An arginine on a loop between strands marked the site on this target, a thioesterase from the Bacteroidota/Chlorobiota group. The binder was an antibody Fv. Every structure and every verdict on binding below came from computation, and none from experiment.

Target: MTDLPILHTSRIPVRWGDMDALGHVNNARYFTYAEQARIEWMHSALDGDWSESGPILASISADFKRPIVHPATVEVQVLGGEPGRSSLKQPYRLLVDGEVMCEMTGVIVWVSRETGRPVSLPEPIRAAATGAP

Starting design: VH: DVQLQESGPSLVKPSQTLSLTCSVTGDSITNDEYSWIRKFPGNRLEYMGYVEILGYIQYNPSLKSRISITRDTSKNQYYLDLNSVTTEDTATYYCANNDTGYWGQGTLVTVSA VL: DIVLTQSPATLSVTPGNSVSLSCRASQSVSRNLHWYQQKSHESPRLLIKAAYSRASGIPSRFSGSGSGTDFTLSINSVETEDFGMYFCQQIYSETYTFGGGTKLEIK

Here is the predicted structure of the unmutated complex.
Amino acid sequence: MTDLPILHTSRIPVRWGDMDALGHVNNARYFTYAEQARIEWMHSALDGDWSESGPILASISADFKRPIVHPATVEVQVLGGEPGRSSLKQPYRLLVDGEVMCEMTGVIVWVSRETGRPVSLPEPIRAAATGAP
Amino acid sequence: DVQLQESGPSLVKPSQTLSLTCSVTGDSITNDEYSWIRKFPGNRLEYMGYVEILGYIQYNPSLKSRISITRDTSKNQYYLDLNSVTTEDTATYYCANNDTGYWGQGTLVTVSA
Amino acid sequence: DIVLTQSPATLSVTPGNSVSLSCRASQSVSRNLHWYQQKSHESPRLLIKAAYSRASGIPSRFSGSGSGTDFTLSINSVETEDFGMYFCQQIYSETYTFGGGTKLEIK
């Protein structure tokens, strides 16, 4: 994962309310942080109408390495991924003060809004997805 | 790396159902499109159908009346049933994933009385 | 169905020379065309993805070009290990199809 190109970085301030009763950011919030960065990246890559088709998150996995505690700013890195016909396997890294707090991999699928079935990735998304030289 | 392995009978009688299993290791079958492809004598390839990433099935229209493809994600396997076979269904059958392009070694299925 | 016509059917070449293999689609498939290699007694191997992109581990002597209906696979300085069958495949329509293949053989 350390060798992957960084496609986009989002800096997200942790809210006091993101923490749970155990005094750490609720693990569910990590996925929300990743979602925000993913959407920012997609809009930077595709300036278009999403009314006919759009992305869904088919699966996501996370490896939680260190707890995040308020106050903090989470650096969310969207990394170079592996595009298929309709899918994109995309890794993410969450950092606080340069330390990796969580690593994630999501499988995003582009779907028809009419049918709910997979369709080909938009070409701008495919072209941007690897960070290839 | 992803590995695919076909298994099933090598000989099937006309009018019976040809049933094959593809076992996949190295990745989840939910992470790519997984397909059945056959190669006839004379090197012609025919795409039989595939399981889309979200589990929907696409069939070659020429086979749609007699083909069924299913998957079991807990076993990381997917299956082919081809009904009412004839000698014209004699071919080498492959399982493959579409986006990464890995294929099994293939299994020759002969249809004869 | 989208028909893919490959030419020539057989191509004889002396190792060290370069060749080009043609694939023509019956309608535009944009860049949604893959190239596969199949050697005797082996499974097909993905060479070129989406008309241009070499698959992982494929030598740089293989390259693809084209868009729409006309596609070419080029092999620069053919090696003895390159002999075998080459197929194109379109993934533009929901019904994927293959070309009839080109046999690359030693001259």

Numbering is sequential along each chain. Binder residues carry VH or VL, and all others are the target's. At the start, the loop arginine, Arg85, was held by VH Glu33 and VL Tyr96, while CDR-H2 lay against strand residues Ile56 and Val109 and nearby Pro118. Each candidate was built from the best design so far, the incumbent, and compared with it.

## Candidate 1: two serines

VH Glu33 to Ser replaced a salt-bridge partner of Arg85, and VH Leu54 to Ser replaced a side chain resting on Ile56, Val109 and Pro118. The pair came out behind in the prediction, with no reliable pose. Serine offers neither charge nor much nonpolar surface, so either swap could have been responsible.

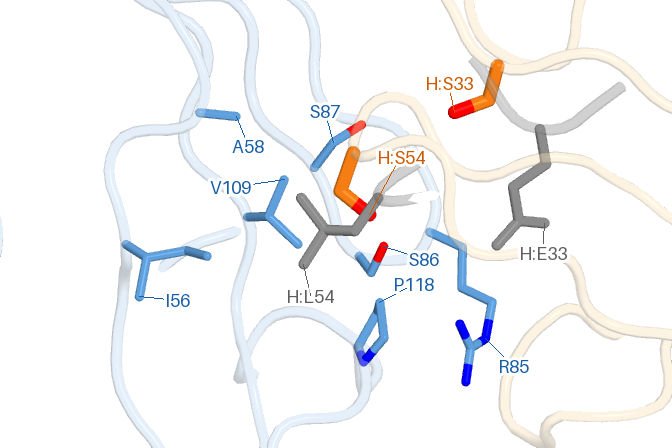
VH Glu33 to Ser and VH Leu54 to Ser near Arg85, Ile56, Val109 and Pro118, with old side chains gray, new ones orange and target residues blue. Each close-up shows one of several predicted models, with close polar atoms joined by dashes; a bond that most other predictions lack is treated as absent in the text.

## Candidate 2: VH position 31

VH Asn31, which only grazed Val107, went to Asp. Predicted affinity decreased, and the complex could not be modelled with confidence. So faint an original contact did not explain the loss.

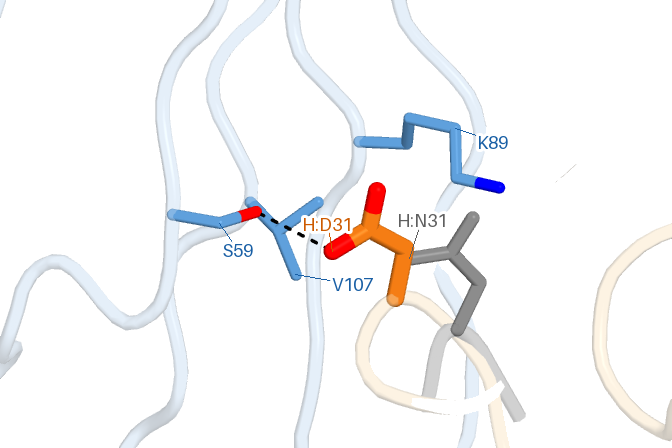
VH Asn31 to Asp beside Ser59, Lys89 and Val107.

## Candidate 3: a charge reversal

VH Glu33 to Lys reversed the charge of the residue paired with Arg85. This candidate underperformed badly in silico and had no dependable pose. An attraction had probably become a repulsion between positive side chains.

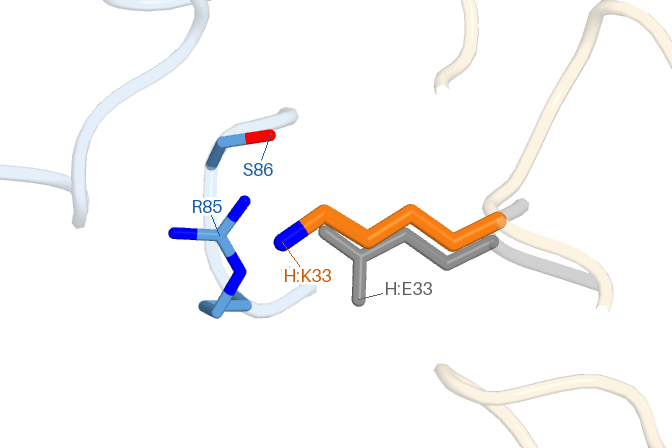
VH Glu33 to Lys, laid onto the earlier pose, near Arg85 and Ser86.

## Candidate 4: two smaller residues

VH Tyr50 to Leu altered a marginal contact with Arg85. VH Asp99 to Gly altered a residue that lay against Gly84 and hydrogen-bonded to the Arg85 backbone. Together they were expected to reduce affinity, and the pose became uncertain. Glycine has no side chain to make that bond and may have loosened CDR-H3, though the leucine could also have contributed.

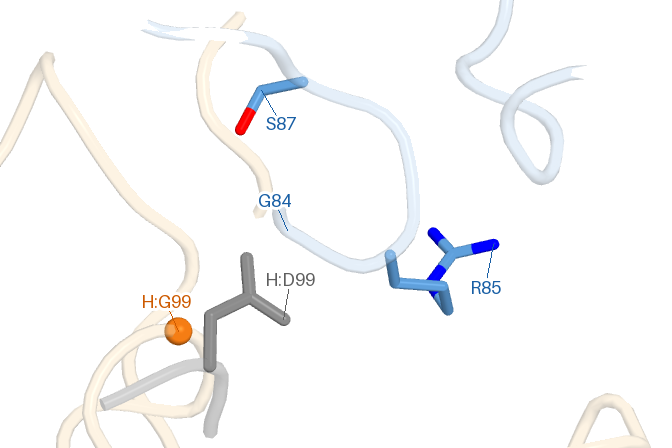
VH Asp99 to Gly, laid onto the earlier pose, near Gly84, Arg85 and Ser87.

## Candidate 5: an amide in CDR-H3

VH Asp99, the neighbor of Gly84 and the Arg85 backbone, went to Asn. The swap came out ahead in the prediction, and this design became the incumbent.

VH Asn99 hydrogen-bonded to the backbones of Glu82 and Ser87 and to the Ser87 side chain, and it pressed against Glu82 and Lys89. An amide can donate hydrogen bonds as well as accept them, and it carries no charge to repel Glu82, which probably suited this spot.

The surrounding contacts changed too. VH Asn31 gained a backbone hydrogen bond to Lys89 and contact with Val107, and VH Asp32 formed a salt bridge with Lys89. The salt bridges from VH Glu33 to Arg85 and from VH Glu52 to Arg117 disappeared, as did the bond from VL Tyr96 to the Arg85 side chain.

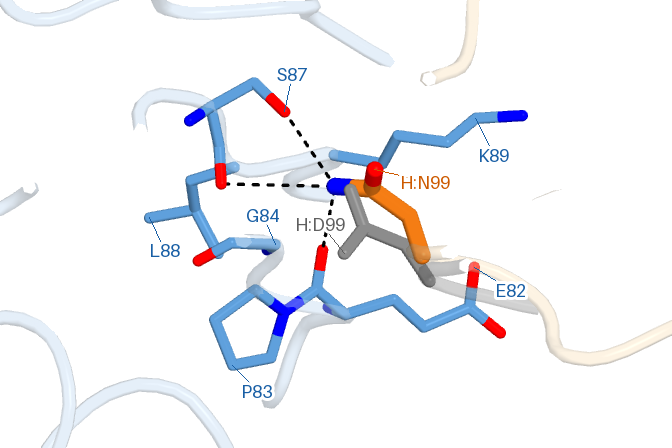
VH Asp99 to Asn, with the old binder laid onto the new pose, among Glu82, Gly84, Ser87 and Lys89.

## Candidate 6: two tyrosines

VH Glu52 to Tyr replaced a residue that now formed a salt bridge with Arg85, hydrogen-bonded to Ser86 and touched Pro118. VH Leu54 to Tyr changed the contact with Ile56, Val109 and Pro118. Predicted affinity fell sharply, and no trustworthy pose emerged. The lost charge, crowding by the rings, or both may have been to blame.

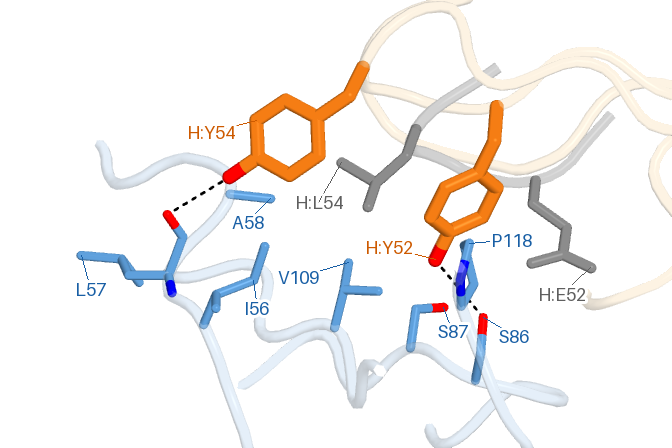
VH Glu52 to Tyr and VH Leu54 to Tyr near Ile56, Ser86, Val109 and Pro118.

## Candidate 7: VL position 92

VL Tyr92 to Phe removed the hydroxyl from a ring that brushed the helix residues Glu123 and Arg126. The prediction was essentially unchanged, so the incumbent stayed. The new ring just reached Glu123, and the hydroxyl had apparently contributed little.

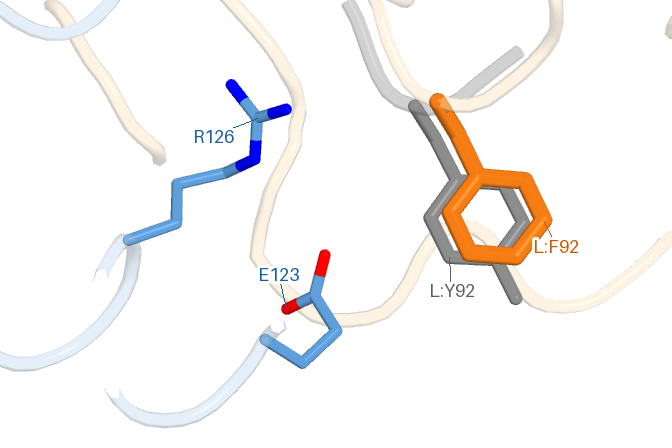
VL Tyr92 to Phe beside Glu123 and Arg126.

## Candidate 8: two acidic positions

VH Asp27 to Thr replaced a salt-bridge partner of Lys89. VH Glu52 to Trp replaced the residue contacting Arg85, Ser86 and Pro118. The candidate underperformed in silico.

The pose shifted, and VH Thr27 made no lasting contact. VH Trp52 kept a hydrogen bond to Ser86 and covered Val109, Val111 and Pro118, while VH Glu33 gained a bond to Ser86. However, VH Asn31 and VH Asp32 both let go of Lys89. The added nonpolar contact apparently could not make up for the lost charge pairs.

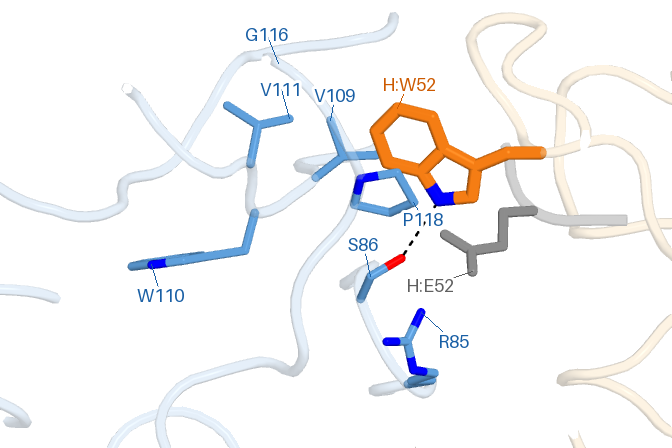
VH Glu52 to Trp near Arg85, Ser86, Val109, Val111 and Pro118.

## Candidate 9: two hydroxyl positions

VH Thr100, hydrogen-bonded to Glu82, went to Trp, and VL Ser30, hydrogen-bonded to Glu123, went to Arg. These swaps were expected to reduce affinity greatly, and the binding mode was left unresolved. Arginine might have paired with Glu123, but both replacements were much larger than the originals, and either may have failed to fit.

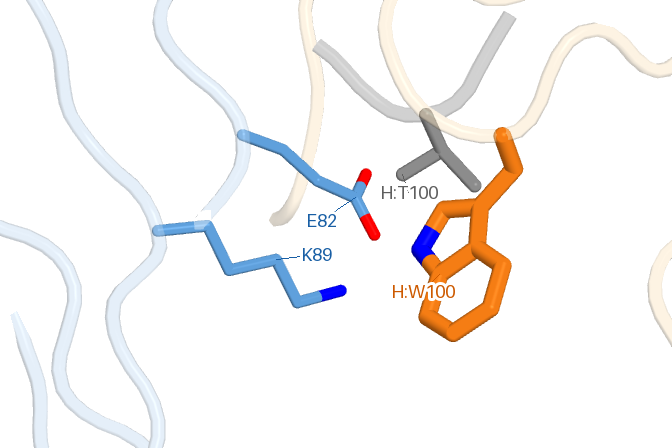
VH Thr100 to Trp near Glu82 and Lys89.

## Candidate 10: VL position 52

VL Tyr52 to Val shortened a side chain lying on Ala132 and Pro133, at the end of the target chain. Predicted affinity held about level, and the swap was not kept. Valine reached only Ala132. Elsewhere, VH Glu33 lost contact with Gly84 and the Arg85 backbone, and VH Glu52 lost its bond to Ser86. The ring seemed dispensable, though the contacts did not explain why those other losses cost so little.

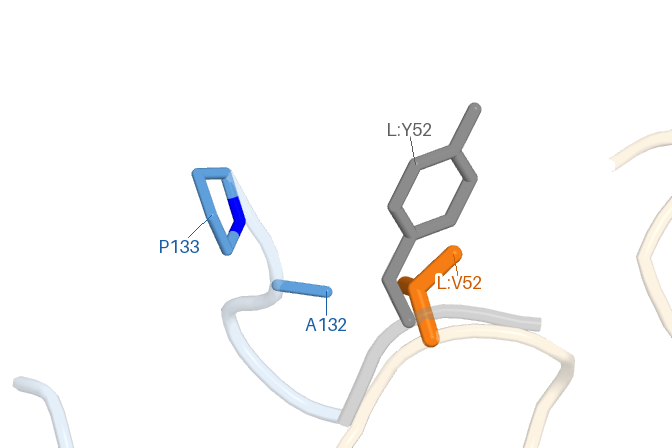
VL Tyr52 to Val beside Ala132 and Pro133.

## Candidate 11: one swap in each chain

VH Ile29 to Val trimmed a residue with no consistent target contact. VL Tyr96 to Phe altered a ring that lay against Arg85 and hydrogen-bonded to its backbone. This pair came out far ahead in the prediction, and both swaps entered the incumbent.

VL Phe96 stayed against Arg85 without the hydrogen bond, and VH Val29 remained clear of the target. VH Glu33 gained a bond to Ser86 and VH Asn99 reached Pro83, while VH Asn31 left Val107. Removing the hydroxyl may have let the target loop settle more closely, or valine may have adjusted CDR-H1 from within. Neither swap was tested alone, so the credit could not be divided.

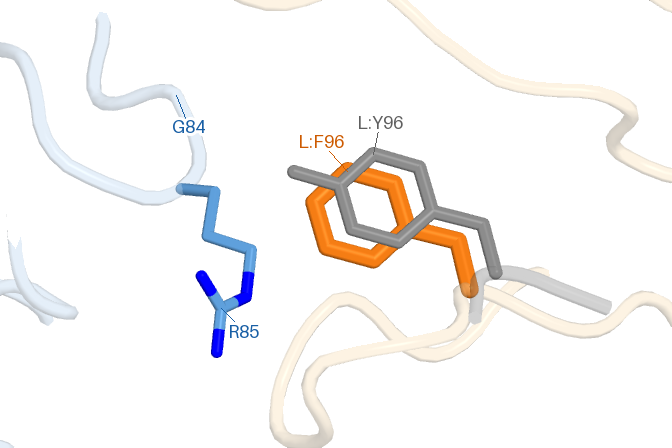
VL Tyr96 to Phe beside Gly84 and Arg85.

## Candidate 12: charges for rings

VH Tyr56, resting on Arg117 and Pro118, went to Arg, and VL Tyr52, resting on Ala132 and Pro133, went to Asp. Predicted affinity decreased steeply, with no credible pose. Since valine had been tolerated at VL position 52, losing that ring was an unlikely explanation. Repulsion between VH Arg56 and Arg117 was plausible, as was a cost for placing aspartate against nonpolar residues.

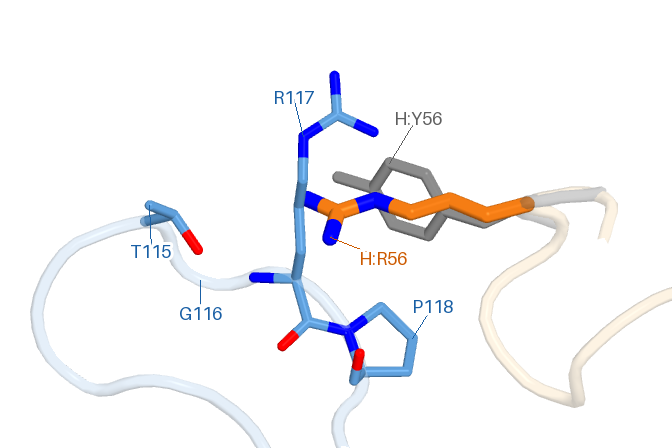
VH Tyr56 to Arg, laid onto the earlier pose, near Arg117 and Pro118.

## Candidate 13: VH position 31 again

VH Asn31 to Asp returned in a new setting, where the asparagine hydrogen-bonded to Ser59 and, through its backbone, to Lys89. The candidate roughly tied with the incumbent in silico and was not adopted. Aspartate kept both bonds and added contact with Val107. The same swap had come out behind in the starting design, so its effect apparently depended on the surrounding interface.

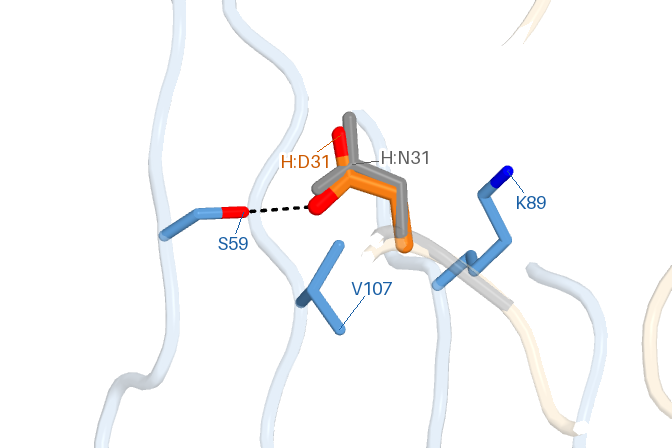
VH Asn31 to Asp near Ser59, Lys89 and Val107.

## Candidate 14: two glutamates

VH Glu33 to Ser shortened a residue that now nestled against Gly84, Arg85 and Ser87, with hydrogen bonds to the backbone from Arg85 through Ser87 and to the Ser86 and Ser87 side chains. VL Glu94 to Tyr changed a slight contact with Arg85. The pair came out far behind in the prediction and gave no convincing pose. Serine was probably too short to sustain that network, although the tyrosine's share was unknown.

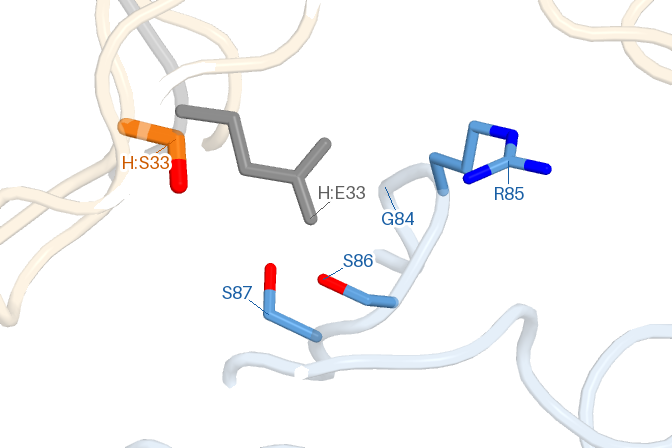
VH Glu33 to Ser, laid onto the earlier pose, near Gly84, Arg85, Ser86 and Ser87.

## Candidate 15: a shorter acid

VL Glu94, at the fringe of Arg85, went to Asp. The swap was expected to reduce affinity. Yet VL Asp94 formed a salt bridge with Arg85 and a hydrogen bond to Ser120, while VH Glu52 lost its bond to Ser86. The new acid may have competed for the arginine and disturbed its existing partners. An added salt bridge did not guarantee a better prediction.

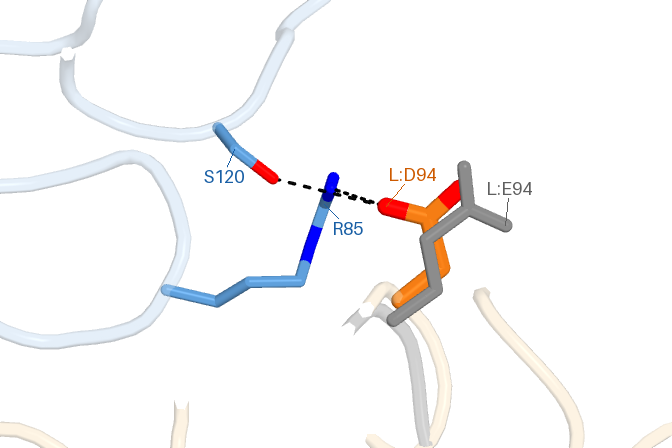
VL Glu94 to Asp near Arg85 and Ser120.

## Candidate 16: VH position 53

VH Ile53 to Val removed one carbon from a side chain touching Ser87, Val107 and Val109. The candidate outperformed the incumbent in silico and replaced it. VH Val53 kept both target valines but no longer touched Ser87. VH Asn31 regained Val107, although its backbone bond to Lys89 and the salt bridge from VH Asp32 to Lys89 were lost. The smaller side chain probably fitted the strand surface with less crowding.

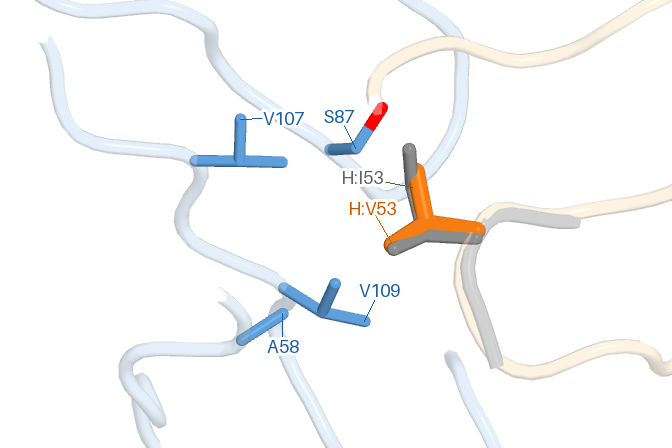
VH Ile53 to Val near Ala58, Ser87, Val107 and Val109.

## What the target favored

The best design overall carried VH Ile29 to Val, VH Ile53 to Val, VH Asp99 to Asn and VL Tyr96 to Phe. It came out far ahead of the start in the prediction, and its interface was modelled with confidence.

Final design: VH: DVQLQESGPSLVKPSQTLSLTCSVTGDSVTNDEYSWIRKFPGNRLEYMGYVEVLGYIQYNPSLKSRISITRDTSKNQYYLDLNSVTTEDTATYYCANNNTGYWGQGTLVTVSA VL: DIVLTQSPATLSVTPGNSVSLSCRASQSVSRNLHWYQQKSHESPRLLIKAAYSRASGIPSRFSGSGSGTDFTLSINSVETEDFGMYFCQQIYSETFTFGGGTKLEIK

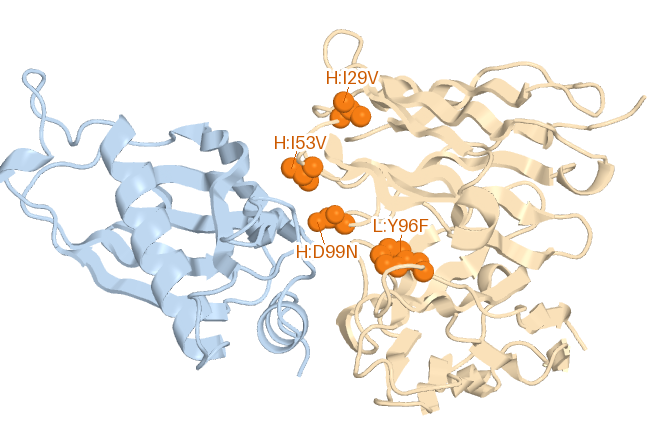
The whole final complex, with the target pale blue, the binder pale orange and the side chains that differ from the start as orange spheres.

The predictions favored a close polar fit to the target from Glu82 to Ser87. That meant a neutral amide at VH 99 and a glutamate at VH 33, which ended up bonding to the loop backbone and Ser87 in place of its original salt bridge. Arg85 was served by an acid, VH Glu52, and by the rings of VH Tyr50 and VL Phe96, the last needing no hydroxyl. VH Asp27 supplied a countercharge for Lys89.

On the nonpolar patch of Ile56, Val107, Val109 and Pro118, the predictions favored modest aliphatic side chains, VH Val53 and VH Leu54, with VH Tyr56 covering Arg117 and Pro118. The peripheral positions VL 52 and VL 92 tolerated valine and phenylalanine, respectively.

The single swaps argued against a positive charge at VH 33 and an aspartate at VL 94. The paired swaps argued, less certainly, against shrinking VH Glu33 or VH Leu54, placing arginine beside Arg117, and putting large rings at VH 52, 54 or 100. Every swap that was kept was a conservative one, and the predictions rewarded fine adjustments of fit over added bulk or charge.